# A nanobody interface with fatty acid-binding protein 2

Target, fatty acid-binding protein 2 from Papilionidae: MSYLGKLYSHDRDENYESYIESLGLPADKVANLKNYKPQQKLEKNGDTYTLTAVSPVGNRVASFKVGEEFDETVAEGHKAKTTYTLDGNTLTQTQKFPDGNILYTKREYFDDKLIVTLTRTNWDGTAVRYYKA

Starting nanobody, numbered sequentially rather than by an antibody scheme: QVQLVESGGGVVQPGRSLRLSCAASGFTIRYYPMGWYRQAPGKQRELVASILDVVNKINYADSVKGRFTISRDNSKNTMYLQMNSLKPEDTAVYYCATVIMTQFDVTKYWGQGTQVTVSS

A model of the two together, with the target as the first chain:
């Protein structure tokens, strides 16, 4: 898979700030997320995938097996039931929350770019984050 | 739970060496920025050295370049600081640190520190 191990750097957004505002988070978290412009890399070792997002303020790391639901800590005291699925070059993350909210993150990997699509229940919009290799 | 534990500090004469260790638990250091910081009495805490393998980057403060070497052993989940040619100006409490993000939080983690004293 040509995209494994490749570093993709944030380039531009569509509707991302509206998506972040829709989440109902405290103002300081909203501000931090609006300024969050990481580089990211997906690696595979055996049947385990590791997704690393690198930024000046810290790294976010997820390790997962495709199709296997796990408890993901998304903030202090807050967890989602999270599943990653992979179909060809498309990695889809589903995060289910206790209040019934579901966040969908689709990552489409290309040789020269990565397109990340963000949607969720109870929000009519679609946000897109564009990354370059 | 995330923990960082420093060791290897002590009292040494100028020109001597010490090796500091930072044992990490609760996360895999391979994927995260790791740093050594120091705080001398009456001064602000300052970055001494940092390592981030994901982008193959190591940085040193100018005052320690050529004398200090940061490294890590992923199999032991441990970071090191080799301190050669120690000077009285290196006297400080040395801390290891990392920054861990979740989707909605950023948390900085510090060890409790290890004292290094360089005196004749």

All structures and effects on binding here are computed, so treat them as plausible estimates rather than measurements.

## The binding loops across the target's strands and helices

How does Tyr31Leu + Val54Glu + Asp105Glu compare with the start? Binder Tyr31 touches target Thr50 and Val61, binder Val54 meets target Thr52 and Val54, and binder Asp105 forms a salt bridge with target Lys29.

Prediction: It underperforms badly in silico, leaving the start as the incumbent. No reliable bound arrangement emerges, so contacts cannot explain the loss.

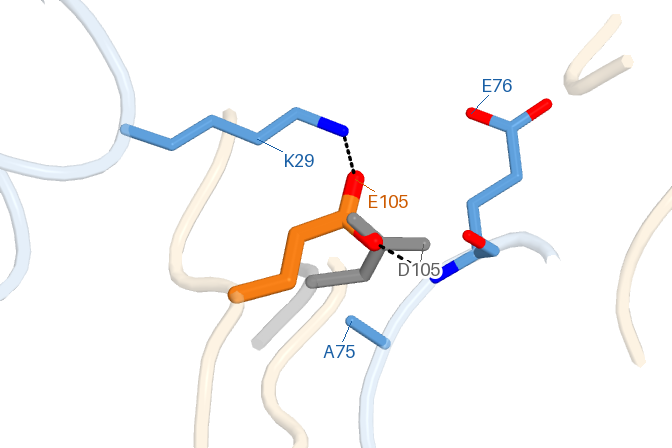
Asp105Glu near target Lys29, Ala75 and Glu76, with the old side chain gray, the new one orange and target residues blue. The close-ups each come from a single predicted structure, whose polar contacts are dashed; the discussion ignores those that don't recur across predictions.

What follows from Leu52Asn + Phe104Tyr + Val106Pro? Binder Leu52 grazes target Val54 and Asn59, binder Phe104 rests against target Leu25, Leu33 and Val74, and binder Val106 brushes target Val57.

Prediction: This candidate is expected to be a stronger binder and becomes the incumbent. Tyr104 also reaches target Leu23 and Ala75, and binder Gln103 gains a hydrogen bond to target Arg60. Asn52 and Pro106 make only glancing contact. Fuller packing or a stiffer CDR3 may help, but no mutation can be credited alone.

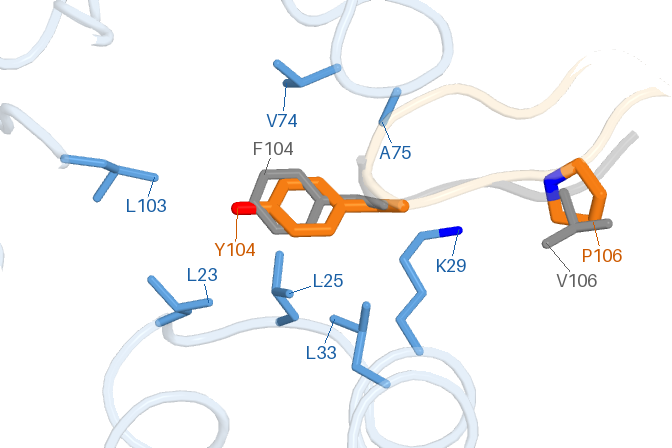
Phe104Tyr and Val106Pro, with target Leu23, Leu25, Leu33, Val74 and Ala75.

How does Arg30Tyr + Tyr104Trp + Asp105Trp fare? Binder Arg30 and Asp105 pair with target Glu43 and Lys29, respectively, while binder Tyr104 occupies the leucine-rich patch.

Prediction: The predicted loss is large. Trp104 extends to target His78 and Phe97, but both salt bridges vanish, and binder Thr102 loses its packing against target Thr73 and Val74. Extra aromatic surface apparently fails to compensate.

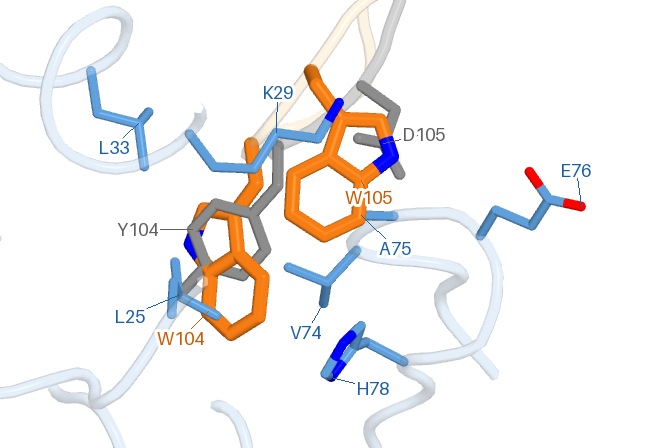
Tyr104Trp and Asp105Trp, with target Leu25, Lys29, Val74 and His78.

What about Tyr31Phe + Thr102Tyr + Tyr104Leu? Binder Tyr31 lies against target Thr50 and Val61, binder Thr102 hydrogen-bonds to the backbone of target Val74, and binder Tyr104 meets the target's leucines.

Prediction: A much weaker binder is expected. Phe31 keeps the old contacts, but Tyr102 loses the hydrogen bond and Leu104 falls short of the leucines, suggesting that the cost lies in CDR3.

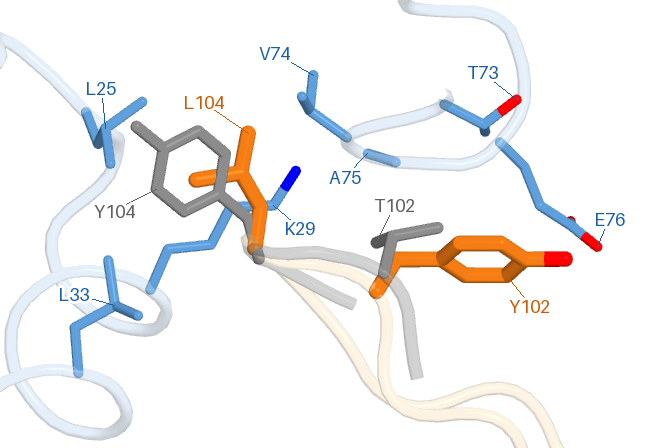
Tyr104Leu and Thr102Tyr, with target Leu25, Leu33, Thr73 and Val74.

## The edge of CDR1 and the tip of CDR3

What does Pro33Leu do, where the binder's proline rests against target Asn59?

Prediction: It outperforms the incumbent in silico and takes its place. Leu33 only skims target Pro56 and Asn59, while binder Val99 gains contact with target Val57. Removing proline's backbone constraint may let neighboring residues settle.

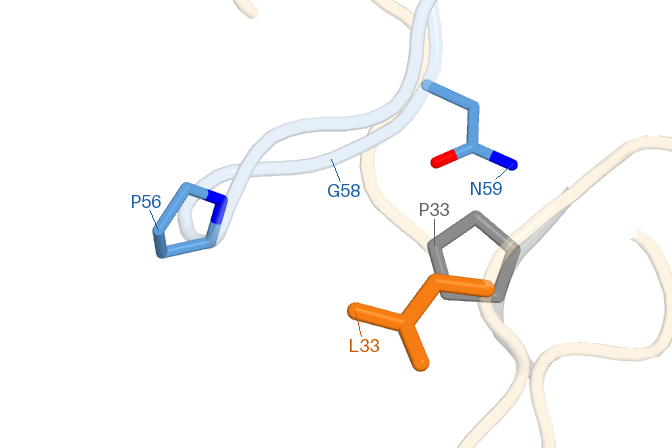
Pro33Leu beside target Pro56, Gly58 and Asn59.

How does Tyr104Arg compare? In the incumbent, this ring touches target Leu25, Leu33, Val74 and Ala75.

Prediction: It is expected to be a weaker binder. Arg104 retains the backbone hydrogen bond with target Val74 but loses target Leu33. A charged, flexible side chain probably suits this hydrophobic patch less than a ring does.

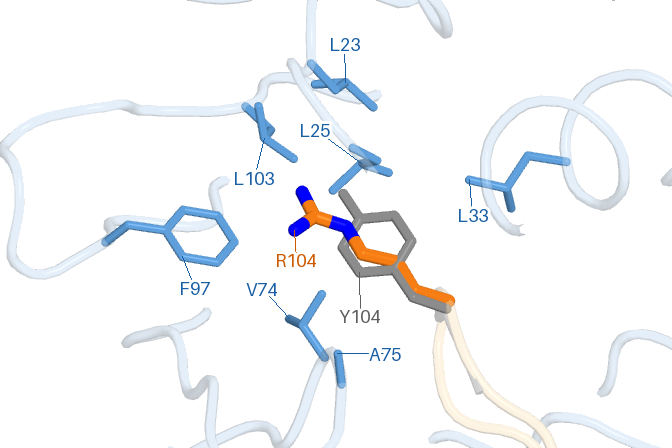
Tyr104Arg among target Leu25, Leu33, Val74 and Ala75.

What happens with Gln103His, where the binder's glutamine hydrogen-bonds to target Arg60 and Gln95?

Prediction: The candidate underperforms in silico. His103 still lies against target Arg60 and Val74, but both side-chain hydrogen bonds disappear. The ring probably cannot place its polar atoms where glutamine's amide does.

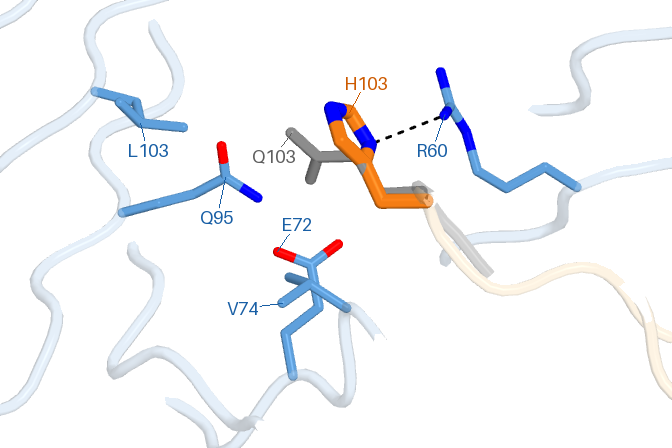
Gln103His near target Arg60, Val74 and Gln95.

Where does Tyr31Gln + Val99Met + Gln103Glu stand? Binder Tyr31 covers target Thr50 and Val61, binder Val99 meets target Val57 and Gly58, and binder Gln103 links target Arg60 and Gln95.

Prediction: It brings a large predicted loss. Gln31 loses target Thr50, and Met99 trades target Gly58 for a backbone hydrogen bond with target Asn59. Glu103 forms a salt bridge with target Arg60 but sits near target Glu72, where repulsion may offset that attraction.

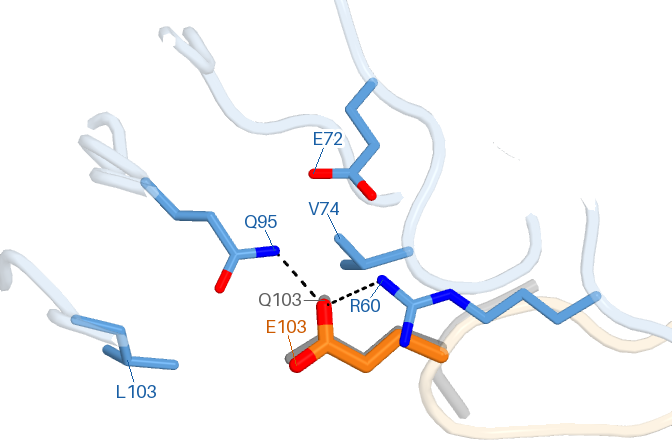
Gln103Glu near target Arg60, Glu72 and Gln95.

## CDR2 and its neighbors on the target's strands

What comes of Tyr32Ala + Val54Tyr + Thr102Ser? Binder Tyr32 touches target Val61, binder Val54 makes a backbone hydrogen bond to target Lys41, and binder Thr102 meets target Thr73 and Val74.

Prediction: In silico, it underperforms by a wide margin. Ala32 loses target Val61, Ser102 loses target Thr73, and Tyr54 keeps its packing but not its hydrogen bond. These costs may add up.

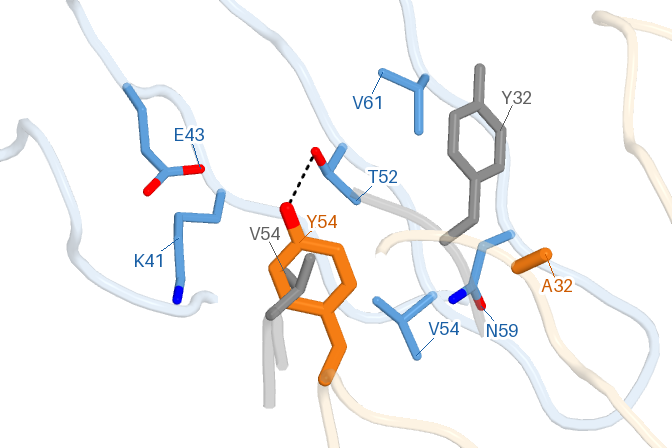
Val54Tyr and Tyr32Ala, with target Lys41, Thr52, Val54 and Val61.

And Tyr32Val + Val54Thr + Val99Trp? Binder Tyr32 contacts target Val61, binder Val54 sits against target Lys41, Thr52 and Val54, and binder Val99 adjoins target Val57 and Gly58.

Prediction: This is expected to be a far weaker binder. Thr54 preserves the contacts, whereas Val32 and Trp99 scarcely meet the target. Poorer fit at those positions is a likely cause, despite tryptophan's size.

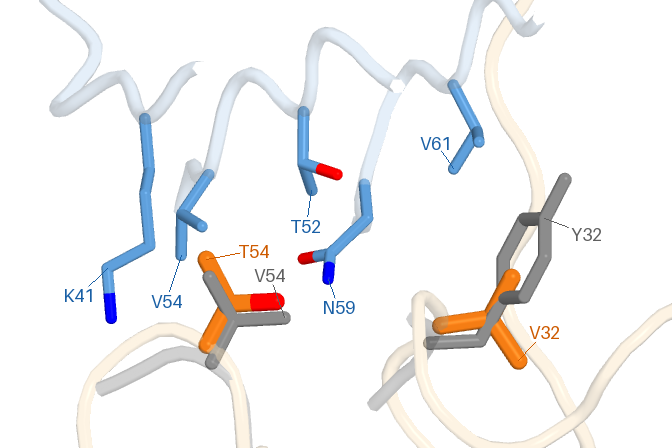
Val54Thr and Tyr32Val, with target Lys41, Thr52, Asn59 and Val61.

How does Tyr31Asn + Val55Trp + Gln103Phe fare? Binder Tyr31 touches target Thr50 and Val61, binder Val55 meets target Leu7 and Val54, and binder Gln103 bonds to target Arg60 and Gln95.

Prediction: A steep loss is predicted. The nanobody cannot be placed with confidence, so the structural cause remains open.

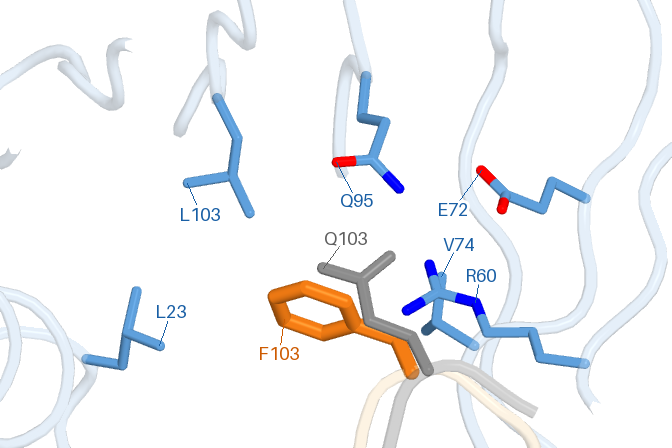
Gln103Phe near target Arg60, Val74 and Gln95.

What does Asn52Arg do? In the incumbent, this binder asparagine hydrogen-bonds to target Asn59.

Prediction: It greatly underperforms in silico. Arg52 touches target Val54 and bonds to the backbone of target Ser55, giving up the original bond. The site may accommodate a compact, neutral side chain more readily than a long, charged one.

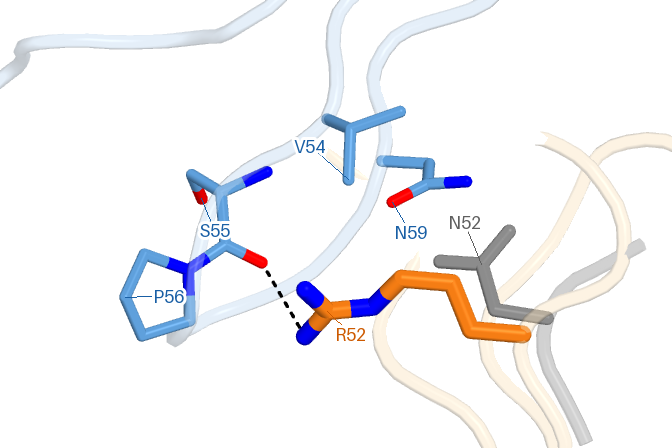
Asn52Arg beside target Val54, Ser55 and Asn59.

## CDR1 and CDR3 around the target's loops

What follows from Leu33Pro + Asn56Asp + Tyr104Phe? Binder Leu33 grazes target Pro56 and Asn59, binder Asn56 has no consistent partner, and binder Tyr104 covers the hydrophobic patch.

Prediction: The result is a large predicted loss. Pro33 rests against target Asn59 again, Asp56 finds no steady partner, and Phe104 keeps the ring's contacts and adds target Leu23. Contacts explain little here, though restoring proline reverses an earlier predicted gain.

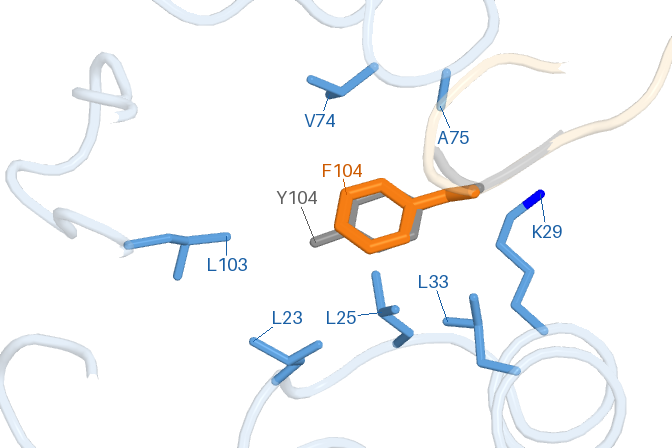
Tyr104Phe among target Leu23, Leu25, Leu33 and Val74.

How does Arg30Lys + Tyr31Asp + Tyr104Arg compare? Binder Arg30 pairs with target Glu43, binder Tyr31 covers target Thr50 and Val61, and binder Tyr104 reaches target Leu25 and Leu33.

Prediction: A far weaker binder is expected. Lys30 loses the salt bridge despite keeping the charge, Asp31 puts a like charge near target Glu43, and Arg104 again misses target Leu33. All may contribute.

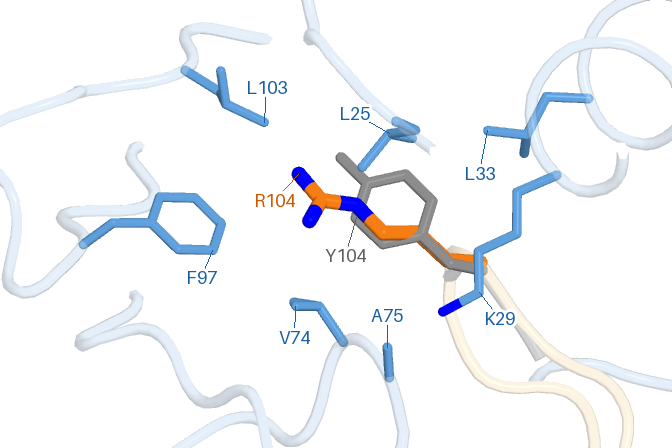
Tyr104Arg with target Leu25, Lys29, Leu33 and Val74.

What about Met101Lys, where the binder's methionine lies along target Val57, Gly58, Asn59 and Arg60?

Prediction: It roughly ties in silico, and the incumbent stays. Lys101 touches target Tyr36, Val57 and Arg60 and keeps the backbone hydrogen bond with target Asn59. Its long hydrocarbon stem may stand in for methionine.

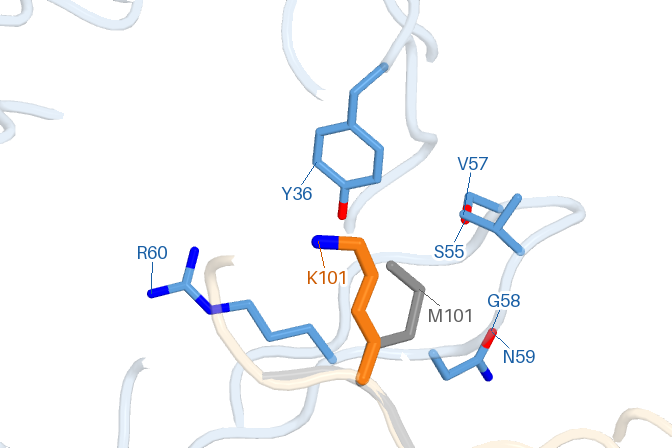
Met101Lys beside target Tyr36, Val57, Asn59 and Arg60.

What happens with Leu33Arg, where the binder's leucine lightly contacts target Pro56 and Asn59?

Prediction: Predicted binding is essentially unchanged, so leucine is retained. Arg33 hydrogen-bonds to the backbone of target Ser55, Pro56 and Val57, perhaps only repaying the cost of shedding water. The tie fits the idea that removing proline matters more than its replacement.

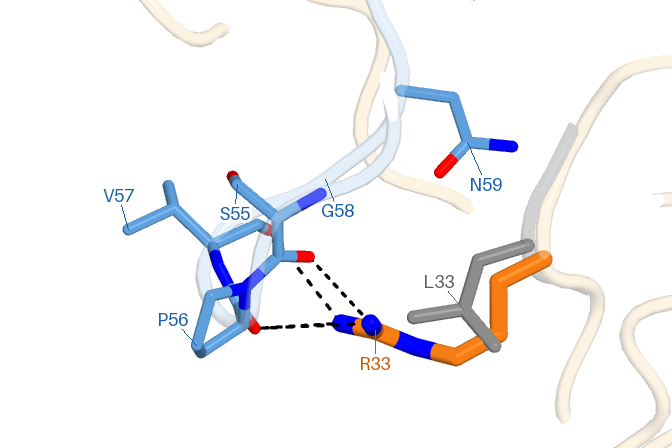
Leu33Arg beside target Ser55, Pro56 and Val57.

## The interface as a whole

The best design carries Pro33Leu + Leu52Asn + Phe104Tyr + Val106Pro and is expected to be a much stronger binder than the start.

Its sequence: QVQLVESGGGVVQPGRSLRLSCAASGFTIRYYLMGWYRQAPGKQRELVASINDVVNKINYADSVKGRFTISRDNSKNTMYLQMNSLKPEDTAVYYCATVIMTQYDPTKYWGQGTQVTVSS

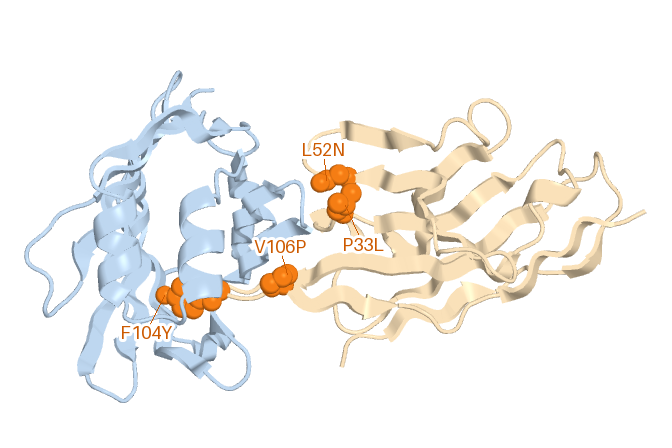
The final complex, with the target pale blue, the binder pale orange and side chains that differ from the start as orange spheres.

The predictions favor a CDR3 held by backbone hydrogen bonds to target Asn59 and Val74. Single mutations support tyrosine over arginine at binder position 104, on the hydrophobic patch, and glutamine over histidine at 103, beside target Arg60 and Gln95. In the other binder loops, they favor asparagine over arginine at 52 and leucine or arginine over proline at 33. Binder position 101 accepts the long chain of either methionine or lysine.

Less certainly, since these mutations come in groups, the predictions favor keeping the binder's aromatic rings at 31 and 32, its compact valines at 54, 55 and 99, and its hydrogen-bonding Thr102. They also favor binder Arg30 and Asp105 paired with target Glu43 and Lys29. They discourage placing acids near target Glu43 or Glu72, and trading well-placed polar bonds for bulk.